Reworking an antibody Fv against the bacterial YkoF-domain protein

The starting design was an antibody Fv set against a largely helical patch of a bacterial protein with a putative thiamin/hydroxymethyl pyrimidine-binding YkoF domain.

Target sequence: MLITAQFSIYPLKVENYGDYVYDTVRIVKSFGLDVTVGPTSSVTYGDSELIFKAFNEVMRQFEGKVHFVFVITLSNACPKP

Starting design: VH: EVQLVESGGGLVQPGGSLRLSCAASGYTSDAYLLNWVRQAPGKGLEWMGWISNISGAAIYADSVKGRFTFSLDTSKSTAYLQMNSLRAEDTAVYYCARDNLTRNEQYWGQGTLVTVSS VL: DIQMTQSPSSLSASVGDRVTITCKASQNINKDLAWYQQKPGKAPKALIYSASKLLSGVPYRFSGSGSGTDFTLTISSLQPEDFATYYCQQDKLLEWTFGQGTKVEIK

Predicted complex (target, then binder):
């Protein structure tokens, strides 16, 4: 189903936290998803199965490298981007 | 360590078709982007696009969109570049380049020469 | 489209010299810039990613700096193996654009 996903990542106890934020956006884009980067979070729109695969890959890429909080908000009621 | 080897280059007439291969060996990350980059004789580097091994998504540069197609055979660890409607300006050394999604590992093949001439 | 302009197009230098190459983007690319070395008949070799981060195995005499639109590659003491062509490359939005190259030759 088509959804909008707002997401932000919060790496813990690292000096290079901005690198992980950029990498998260790049990983999502590598799934062919457009990403709008905002001041506090990012937004993508697309097929829910594809978006969940992208978010899973973000977590897999950071597993064992950094502890994080990944905040995700999903809606099926948002207008098309 | 990953090693990439391109093959399939050669001489082809304008309007013709050619398929290049990019075979990978060695240890590799699970997720990567496979980029195609070409370099005309005596000229600089021109990015042509990429294909993702995880998502299958492909992005093409405007100069090749519609004429070139990327594909992957993950069971053979091989990427393919199908080139159709070839033109003289497509004459170049063609490289494949792989990077992981976090940019700290990058590998290039040696290149294969494609010559488009009558 | 993002355009990348390198300066100079070529330069002559002696072993031991400090070499500086600049790269200008047509729009803000934050720190999404890489530097490559290419020797004749060889594939490019990545030196620097994210404007200033060295790839593994790259000598510390190579350094990169800058953000936004203006970037610099510095070789602090040129070695014989450093005579090559150098390219900058932006990768904002996972789309690559290369500069036209800078050839570093023996004086």
């Amino acid at each position: 189903m088509l959804i909008t996903a707002q997401f932000s990542i919060y790496p813990l106890k690292v000096e290079n936290y901005g690198d992980y934020v950029y990498d998260t956006v790049r990983i999502v884009k590598s799934f062919g998803l457009d990403v709008t980067v905002g001041p506090t979070s990012s937004v993508t729109y697309g097929d829910s199965e594809l978006i969940f695969k992208a978010f899973n890959e973000v977590m897999r890429q950071f597993e064992g490298k950094v502890h994080f909080v990944f905040v995700i908000t999903l809606s099926n009621a948002c207008p098309k981007p | 360590e990953v090693q990439l080897v391109e093959s399939g280059g050669g001489l082809v007439q304008p309007g013709g078709s050619l398929r290049l291969s990019c075979a990978a060996s060695g240890y590799t990350s699970d997720a990567y982007l496979l980029n195609w980059v070409r370099q005309a004789p005596g000229k600089g580097l021109e990015w042509m696009g990429w294909i993702s091994n995880i998502s299958g998504a492909a992005i093409y540069a405007d100069s090749v969109k519609g004429r070139f197609t990327f594909s992957l055979d993950t069971s053979k660890s091989t990427a393919y570049l199908q080139m159709n409607s070839l033109r003289a300006e497509d004459t170049a050394v063609y490289y494949c380049a792989r990077d992981n999604l976090t940019r700290n590992e990058q590998y290039w093949g040696q290149g294969t020469l494609v010559t488009v001439s009558s | 489209d993002i355009q990348m302009t390198q300066s100079p197009s070529s330069l002559s230098a002696s072993v031991g010299d400090r070499v500086t190459i600049t790269c200008k983007a047509s729009q803000n690319i934050n720190k999404d810039l890489a530097w490559y070395q290419q020797k004749p008949g060889k594939a490019p070799k990545a030196l620097i990613y994210s404007a200033s981060k060295l790839l593994s195995g790259v000598p510390y005499r190579f350094s990169g700096s800058g953000s936004g639109t203006d970037f610099t590659l510095t070789i602090s003491s040129l070695q014989p193996e450093d005579f090559a062509t150098y390219y900058c490359q932006q990768d904002k939005l996972l789309e690559w654009t290369f500069g036209q190259g800078t050839k570093v030759e023996i004086k």

Binder residues carry H: or L: for the heavy or light chain, target residues have no prefix, and numbering is sequential along each chain. All structures and binding outcomes here were computed, not measured.

H:Leu33 and H:Trp50 rested on Ser30, while H:Ile54, H:Ser55 and H:Ala57 gathered around Phe31. H:Leu101 met Ile27 and H:Thr102 met Asp23. L:Lys53 formed a salt bridge with Asp19, and L:Leu94 lay against Arg26 and Lys29.

The first candidate was H:p.Asn104Arg + L:p.Leu93Ile. The asparagine had no stable contact, and the leucine only grazed Lys29. Predicted affinity rose, making this the current lead. H:Arg104 formed a salt bridge with Asp23, despite sitting near the positive Arg26, and L:Ile93 still grazed Lys29. The bridge may have helped, but neither swap was tested alone.

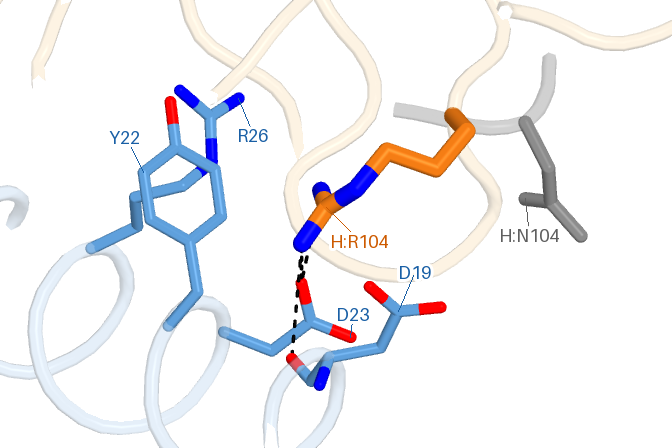
H:p.Asn104Arg is shown with the old side chain gray, the new one orange, and target Asp19, Tyr22, Asp23 and Arg26 blue. In every panel, a dashed line is a polar contact in that particular model; the discussion ignores those that don't recur across predictions.

Next, H:p.Ala31Ile + L:p.Leu94Trp enlarged an alanine that brushed Glu57 and Gln61 and the leucine on Arg26 and Lys29. The pair was predicted to weaken binding and was dropped. H:Ile31 reached Ile27 and Gln61, and L:Trp94 kept only Arg26. That arginine lost its bonds to H:Leu101 and L:Asp91, suggesting that the added bulk disturbed neighboring contacts.

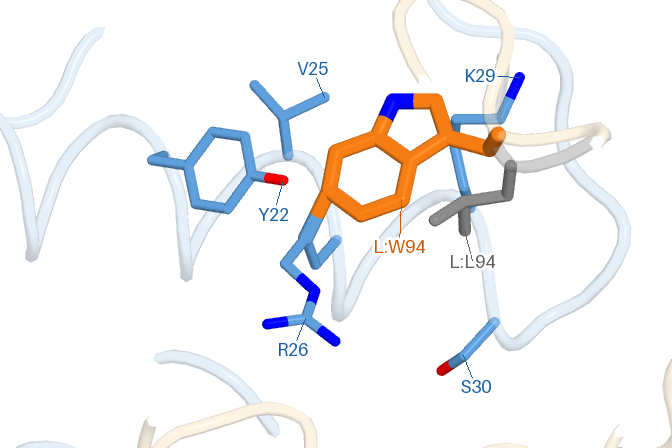
L:p.Leu94Trp is shown with target Tyr22, Val25, Arg26, Lys29 and Ser30.

H:p.Leu101Phe + H:p.Arg104Lys replaced a leucine that lay on Arg26 and made a backbone hydrogen bond to it, along with the arginine paired with Asp23. Predicted affinity fell, so the current lead stayed. H:Phe101 touched Arg26, Ile27 and Ser30 without that hydrogen bond, and H:Lys104 found no lasting partner despite keeping the charge. Either loss could have mattered.

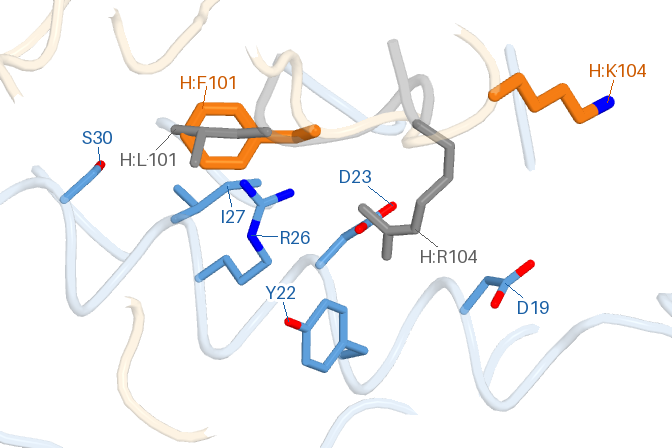
H:p.Leu101Phe + H:p.Arg104Lys appears with target Asp19, Tyr22, Asp23, Arg26, Ile27 and Ser30.

In H:p.Ile54Pro + L:p.Lys92Asp, the outgoing isoleucine touched Phe31 and Glu57, while the lysine had no steady partner. This was computed to be favorable, and both swaps joined the current lead. H:Pro54 kept Glu57, and L:Asp92 formed a salt bridge with Lys29. Nearby, L:Leu94 traded Arg26 for Asp34. Removing a positive charge near Lys29 plausibly helped, though the proline's share is unknown.

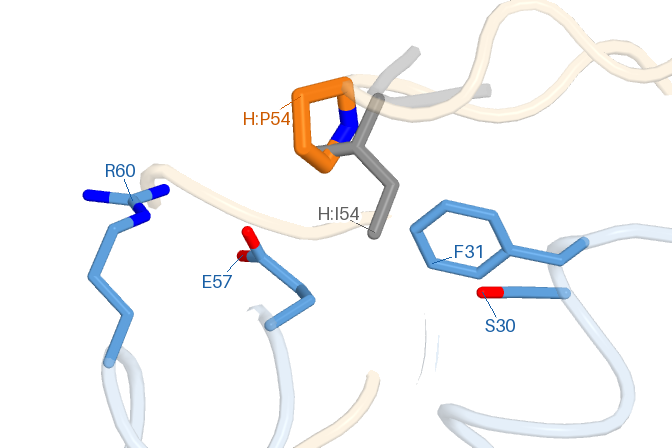
H:p.Ile54Pro is shown with target Ser30, Phe31, Glu57 and Arg60.

H:p.Leu101Arg changed the leucine that now lay on Arg26 and Ser30. It was predicted to destabilize the complex severely and was discarded. No reliable pose emerged, so its contacts are unknown, but a positive side chain beside Arg26 would probably be repelled.

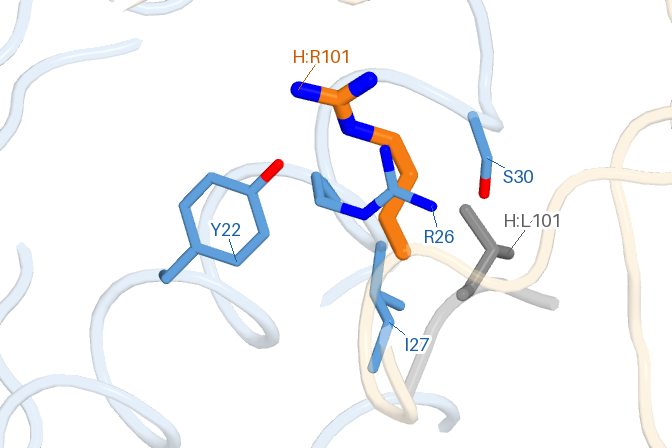
H:p.Leu101Arg is overlaid on the earlier design's pose, with target Tyr22, Arg26, Ile27 and Ser30.

H:p.Asp99Gly removed an aspartate that formed a salt bridge with Arg26. Predicted affinity decreased sharply, and the swap was rejected. Again the binder could not be placed with confidence. Losing the countercharge is the likely cause, although glycine may also have loosened the loop.

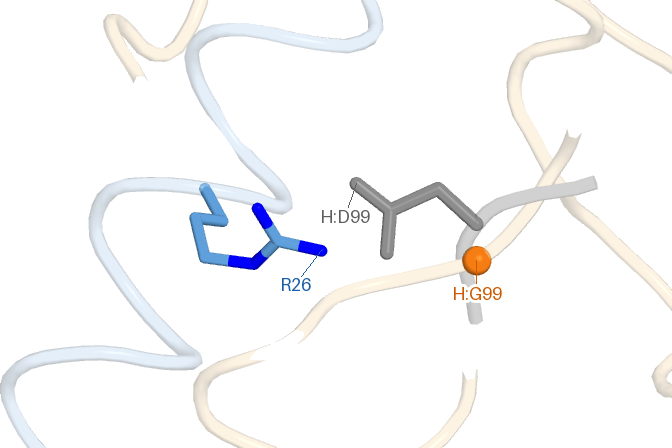
H:p.Asp99Gly is overlaid on the earlier design's pose, with target Arg26.

H:p.Ala31Asp + L:p.Ile93Tyr altered the alanine on Gln61 and an isoleucine by then resting on Arg26 and Lys29. The candidate was computed to be strongly unfavorable and was set aside. H:Asp31 bonded to Arg60 and Gln61 but sat near the negative Glu57, while L:Tyr93 spread over Tyr22, Val25, Lys29 and Val37. These gains perhaps cost too much, since L:Asp92 lost its bridge and H:Asn100 its backbone hydrogen bond to Arg26.

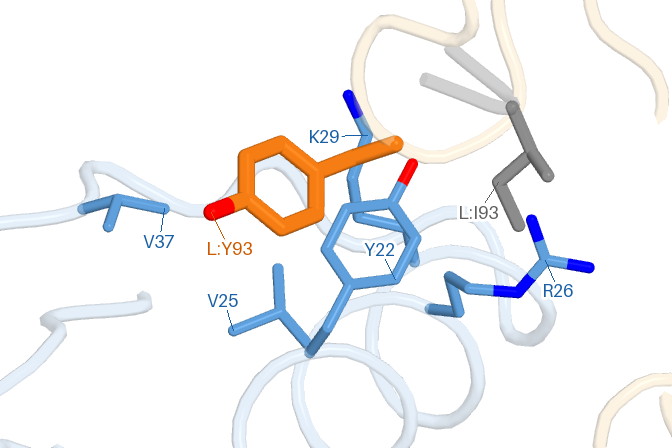
L:p.Ile93Tyr is shown with the old binder overlaid on the new pose, beside target Tyr22, Val25, Arg26, Lys29 and Val37.

L:p.Leu94Phe put a ring in place of the leucine touching Lys29 and Asp34. Predicted affinity was essentially unchanged, and leucine stayed. The phenylalanine kept both contacts and added Leu33, so extra surface here seemed to buy little.

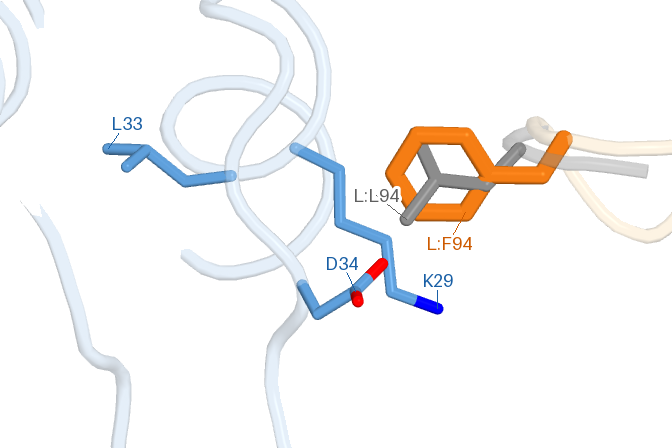
L:p.Leu94Phe appears with target Lys29, Leu33 and Asp34.

H:p.Ser55Asp + H:p.Ala57Lys replaced the small residues on Phe31, of which the serine also hydrogen-bonded to the Ser30 backbone. Predicted affinity fell steeply, and neither swap was kept. H:Asp55 still touched Phe31 but lost the bond, and H:Lys57 lay on Gly32 instead. H:Ser52 and H:Leu101 no longer rested on Ser30. Charged groups probably suit this snug, partly aromatic site poorly.

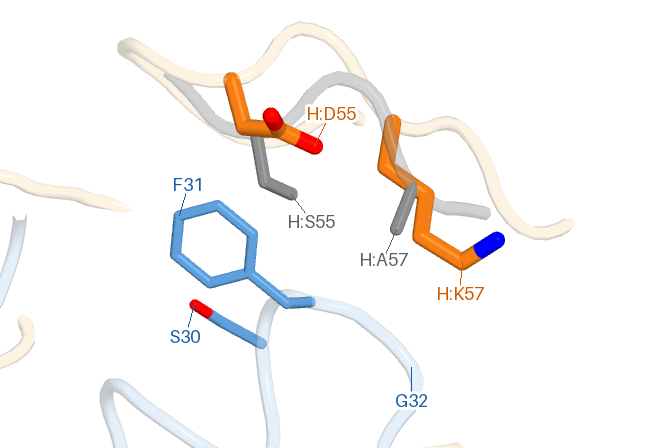
H:p.Ser55Asp + H:p.Ala57Lys is shown with target Ser30, Phe31 and Gly32.

H:p.Pro54Tyr + L:p.Leu94Gly exchanged the proline on Glu57 and the leucine on Lys29 and Asp34. The combination was predicted to destabilize the complex and was dropped. H:Tyr54 touched Phe31 and hydrogen-bonded to Glu57, while L:Gly94 merely skimmed Tyr22 and Arg26. The binder shifted, losing contacts at H:Ala31, H:Ala57 and H:Thr102, which may have outweighed the gains.

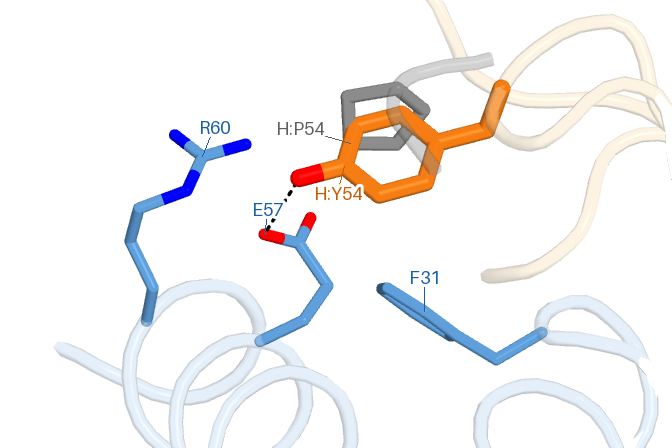
H:p.Pro54Tyr appears with target Phe31, Glu57 and Arg60.

L:p.Leu94Thr made the same leucine on Lys29 and Asp34 smaller and more polar. Predicted affinity held level, leaving the current lead in place. The threonine made no persistent contact, suggesting that this side chain contributed little.

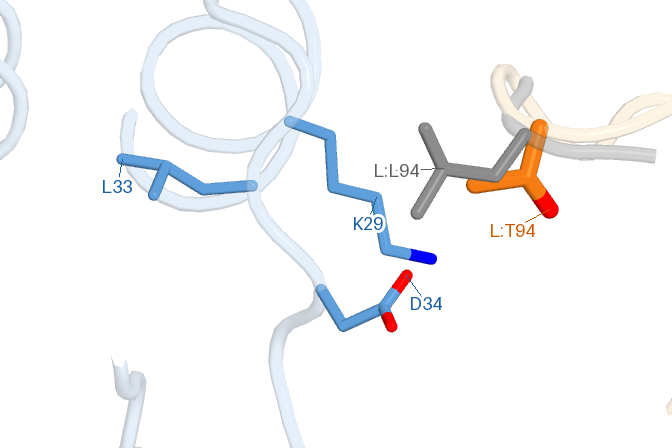
L:p.Leu94Thr is shown with target Lys29, Leu33 and Asp34.

H:p.Ser55Tyr + H:p.Leu101His changed the serine at Ser30 and Phe31 together with the leucine at Arg26 and Ser30. It was predicted to weaken binding greatly and went no further. In a shifted pose, H:Tyr55 touched Phe31 and H:His101 touched Ile27. Both positions had lost their hydrogen bonds, which probably helped hold the binder in register.

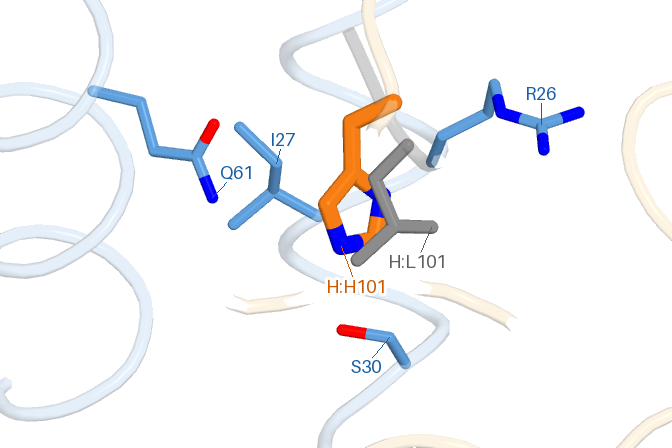
H:p.Leu101His appears with target Arg26, Ile27, Ser30 and Gln61.

L:p.Trp96Tyr replaced a tryptophan with no consistent target contact. Predicted affinity increased, and the swap entered the current lead. The tyrosine only brushed Arg26, so the contacts do not explain the gain.

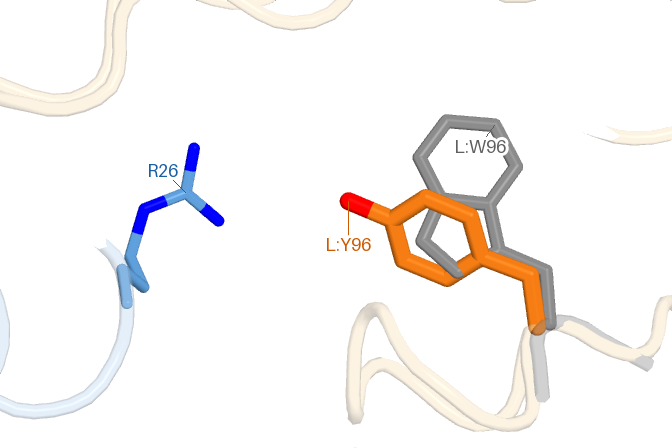
L:p.Trp96Tyr is shown with target Arg26.

L:p.Asp92Met exchanged the aspartate paired with Lys29 for a longer, neutral residue. This was predicted to strengthen binding and was carried forward. A backbone hydrogen bond to Lys29 replaced the salt bridge, and L:Leu94 gained Gly32 and Leu33 as L:Ile93 lost its packing. The way the loop settled apparently mattered more than the charge pair.

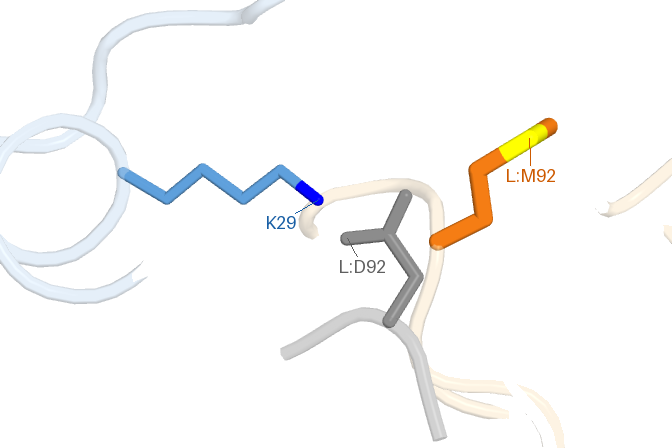
L:p.Asp92Met appears with target Lys29.

H:p.Leu101Tyr acted on the leucine now nestled against Arg26, Ile27 and Ser30. The swap was computed to be unfavorable, and leucine remained. The tyrosine kept the backbone hydrogen bond to Arg26 but lay on Asp23, Ile27 and Gln61. H:Asp99 and H:Asn100 lost their bonds to Arg26, so the larger ring probably disrupted that network.

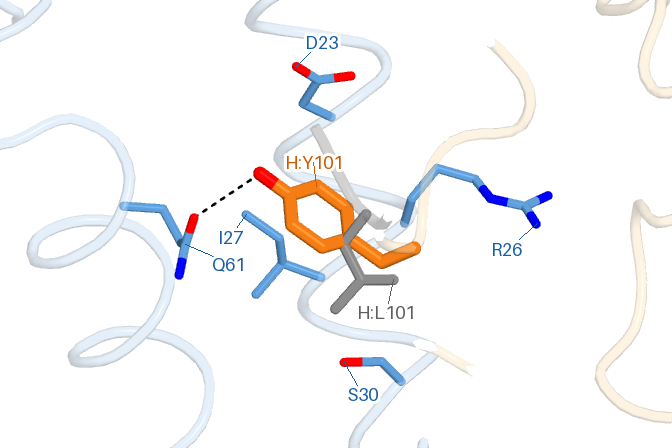
H:p.Leu101Tyr is shown with target Asp23, Arg26, Ile27, Ser30 and Gln61.

H:p.Asn100Asp put a charge on a residue with a backbone hydrogen bond to Arg26. Predicted affinity hardly moved, and the swap was not adopted. The aspartate only grazed Arg26, forming no salt bridge, and H:Leu101 lost its own backbone bond. The contacts leave it unclear why those losses cost so little.

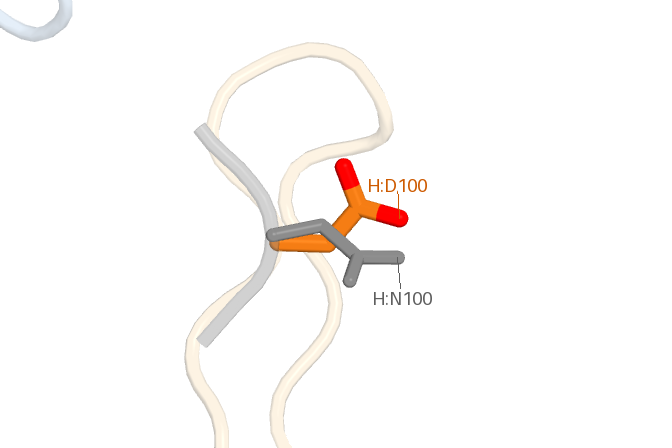
H:p.Asn100Asp is shown with no target residue close enough to draw.

L:p.Met92Glu replaced the methionine whose backbone bonded to Lys29. It was computed to be about neutral, so methionine stayed. The glutamate kept that bond and added a salt bridge to Lys29. Both longer residues thus had a backbone bond that aspartate lacked, again suggesting that loop geometry counted for more than negative charge.

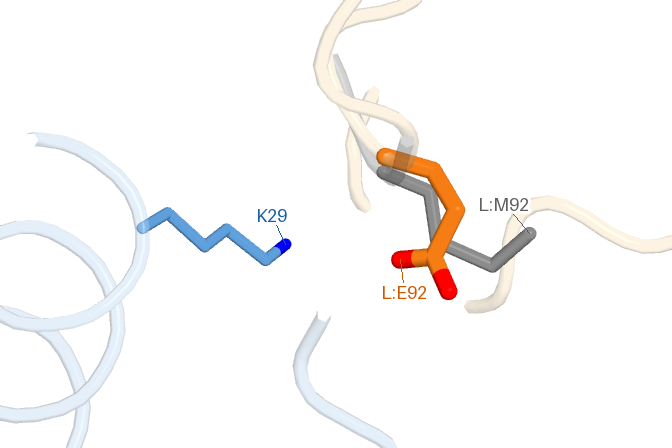
L:p.Met92Glu appears with target Lys29.

The best design overall carried H:p.Ile54Pro + H:p.Asn104Arg + L:p.Lys92Met + L:p.Leu93Ile + L:p.Trp96Tyr. Its predicted affinity was far above that of the start, and its interface was modelled with confidence.

Final design: VH: EVQLVESGGGLVQPGGSLRLSCAASGYTSDAYLLNWVRQAPGKGLEWMGWISNPSGAAIYADSVKGRFTFSLDTSKSTAYLQMNSLRAEDTAVYYCARDNLTRREQYWGQGTLVTVSS VL: DIQMTQSPSSLSASVGDRVTITCKASQNINKDLAWYQQKPGKAPKALIYSASKLLSGVPYRFSGSGSGTDFTLTISSLQPEDFATYYCQQDMILEYTFGQGTKVEIK

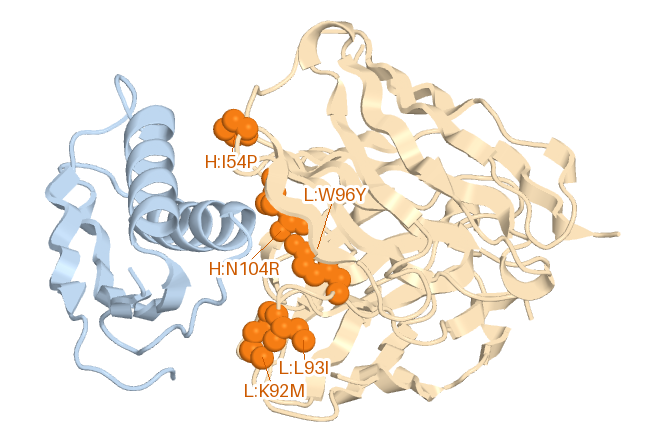
The whole final complex is shown with the target pale blue, the binder pale orange, and side chains that differ from the start as orange spheres.

The predictions favor a binder built around target Arg26, Ser30 and Phe31. At Arg26 they favor an acidic partner at H:Asp99 and a medium-sized aliphatic side chain at H:Leu101, which also covers Ile27 and Ser30. Around Ser30 and Phe31 they favor small, neutral residues, with H:Ser52 and H:Ser55 bonding to the target backbone, H:Ala57 against the ring, and H:Leu33 and H:Trp50 supplying larger surfaces alongside.

Further out, the favored arrangement has methionine or glutamate at L:92 with a backbone bond to Lys29, and tyrosine rather than tryptophan at L:96. It also includes H:Arg104, which ended up on Tyr22 and Arg26 instead of Asp23, and salt bridges from L:Lys53 to Asp19 and H:Asp30 to Arg60, though none of these was tested alone. L:94 accepts leucine, phenylalanine or threonine about equally.

The predictions argue against removing H:Asp99 or placing a positive charge or a ring at H:101. On the weaker evidence of paired swaps, they also discourage bulk or charge at H:31, H:55 and H:57. Above all, they disfavor new contacts that come at the expense of the hold on Arg26 and Ser30.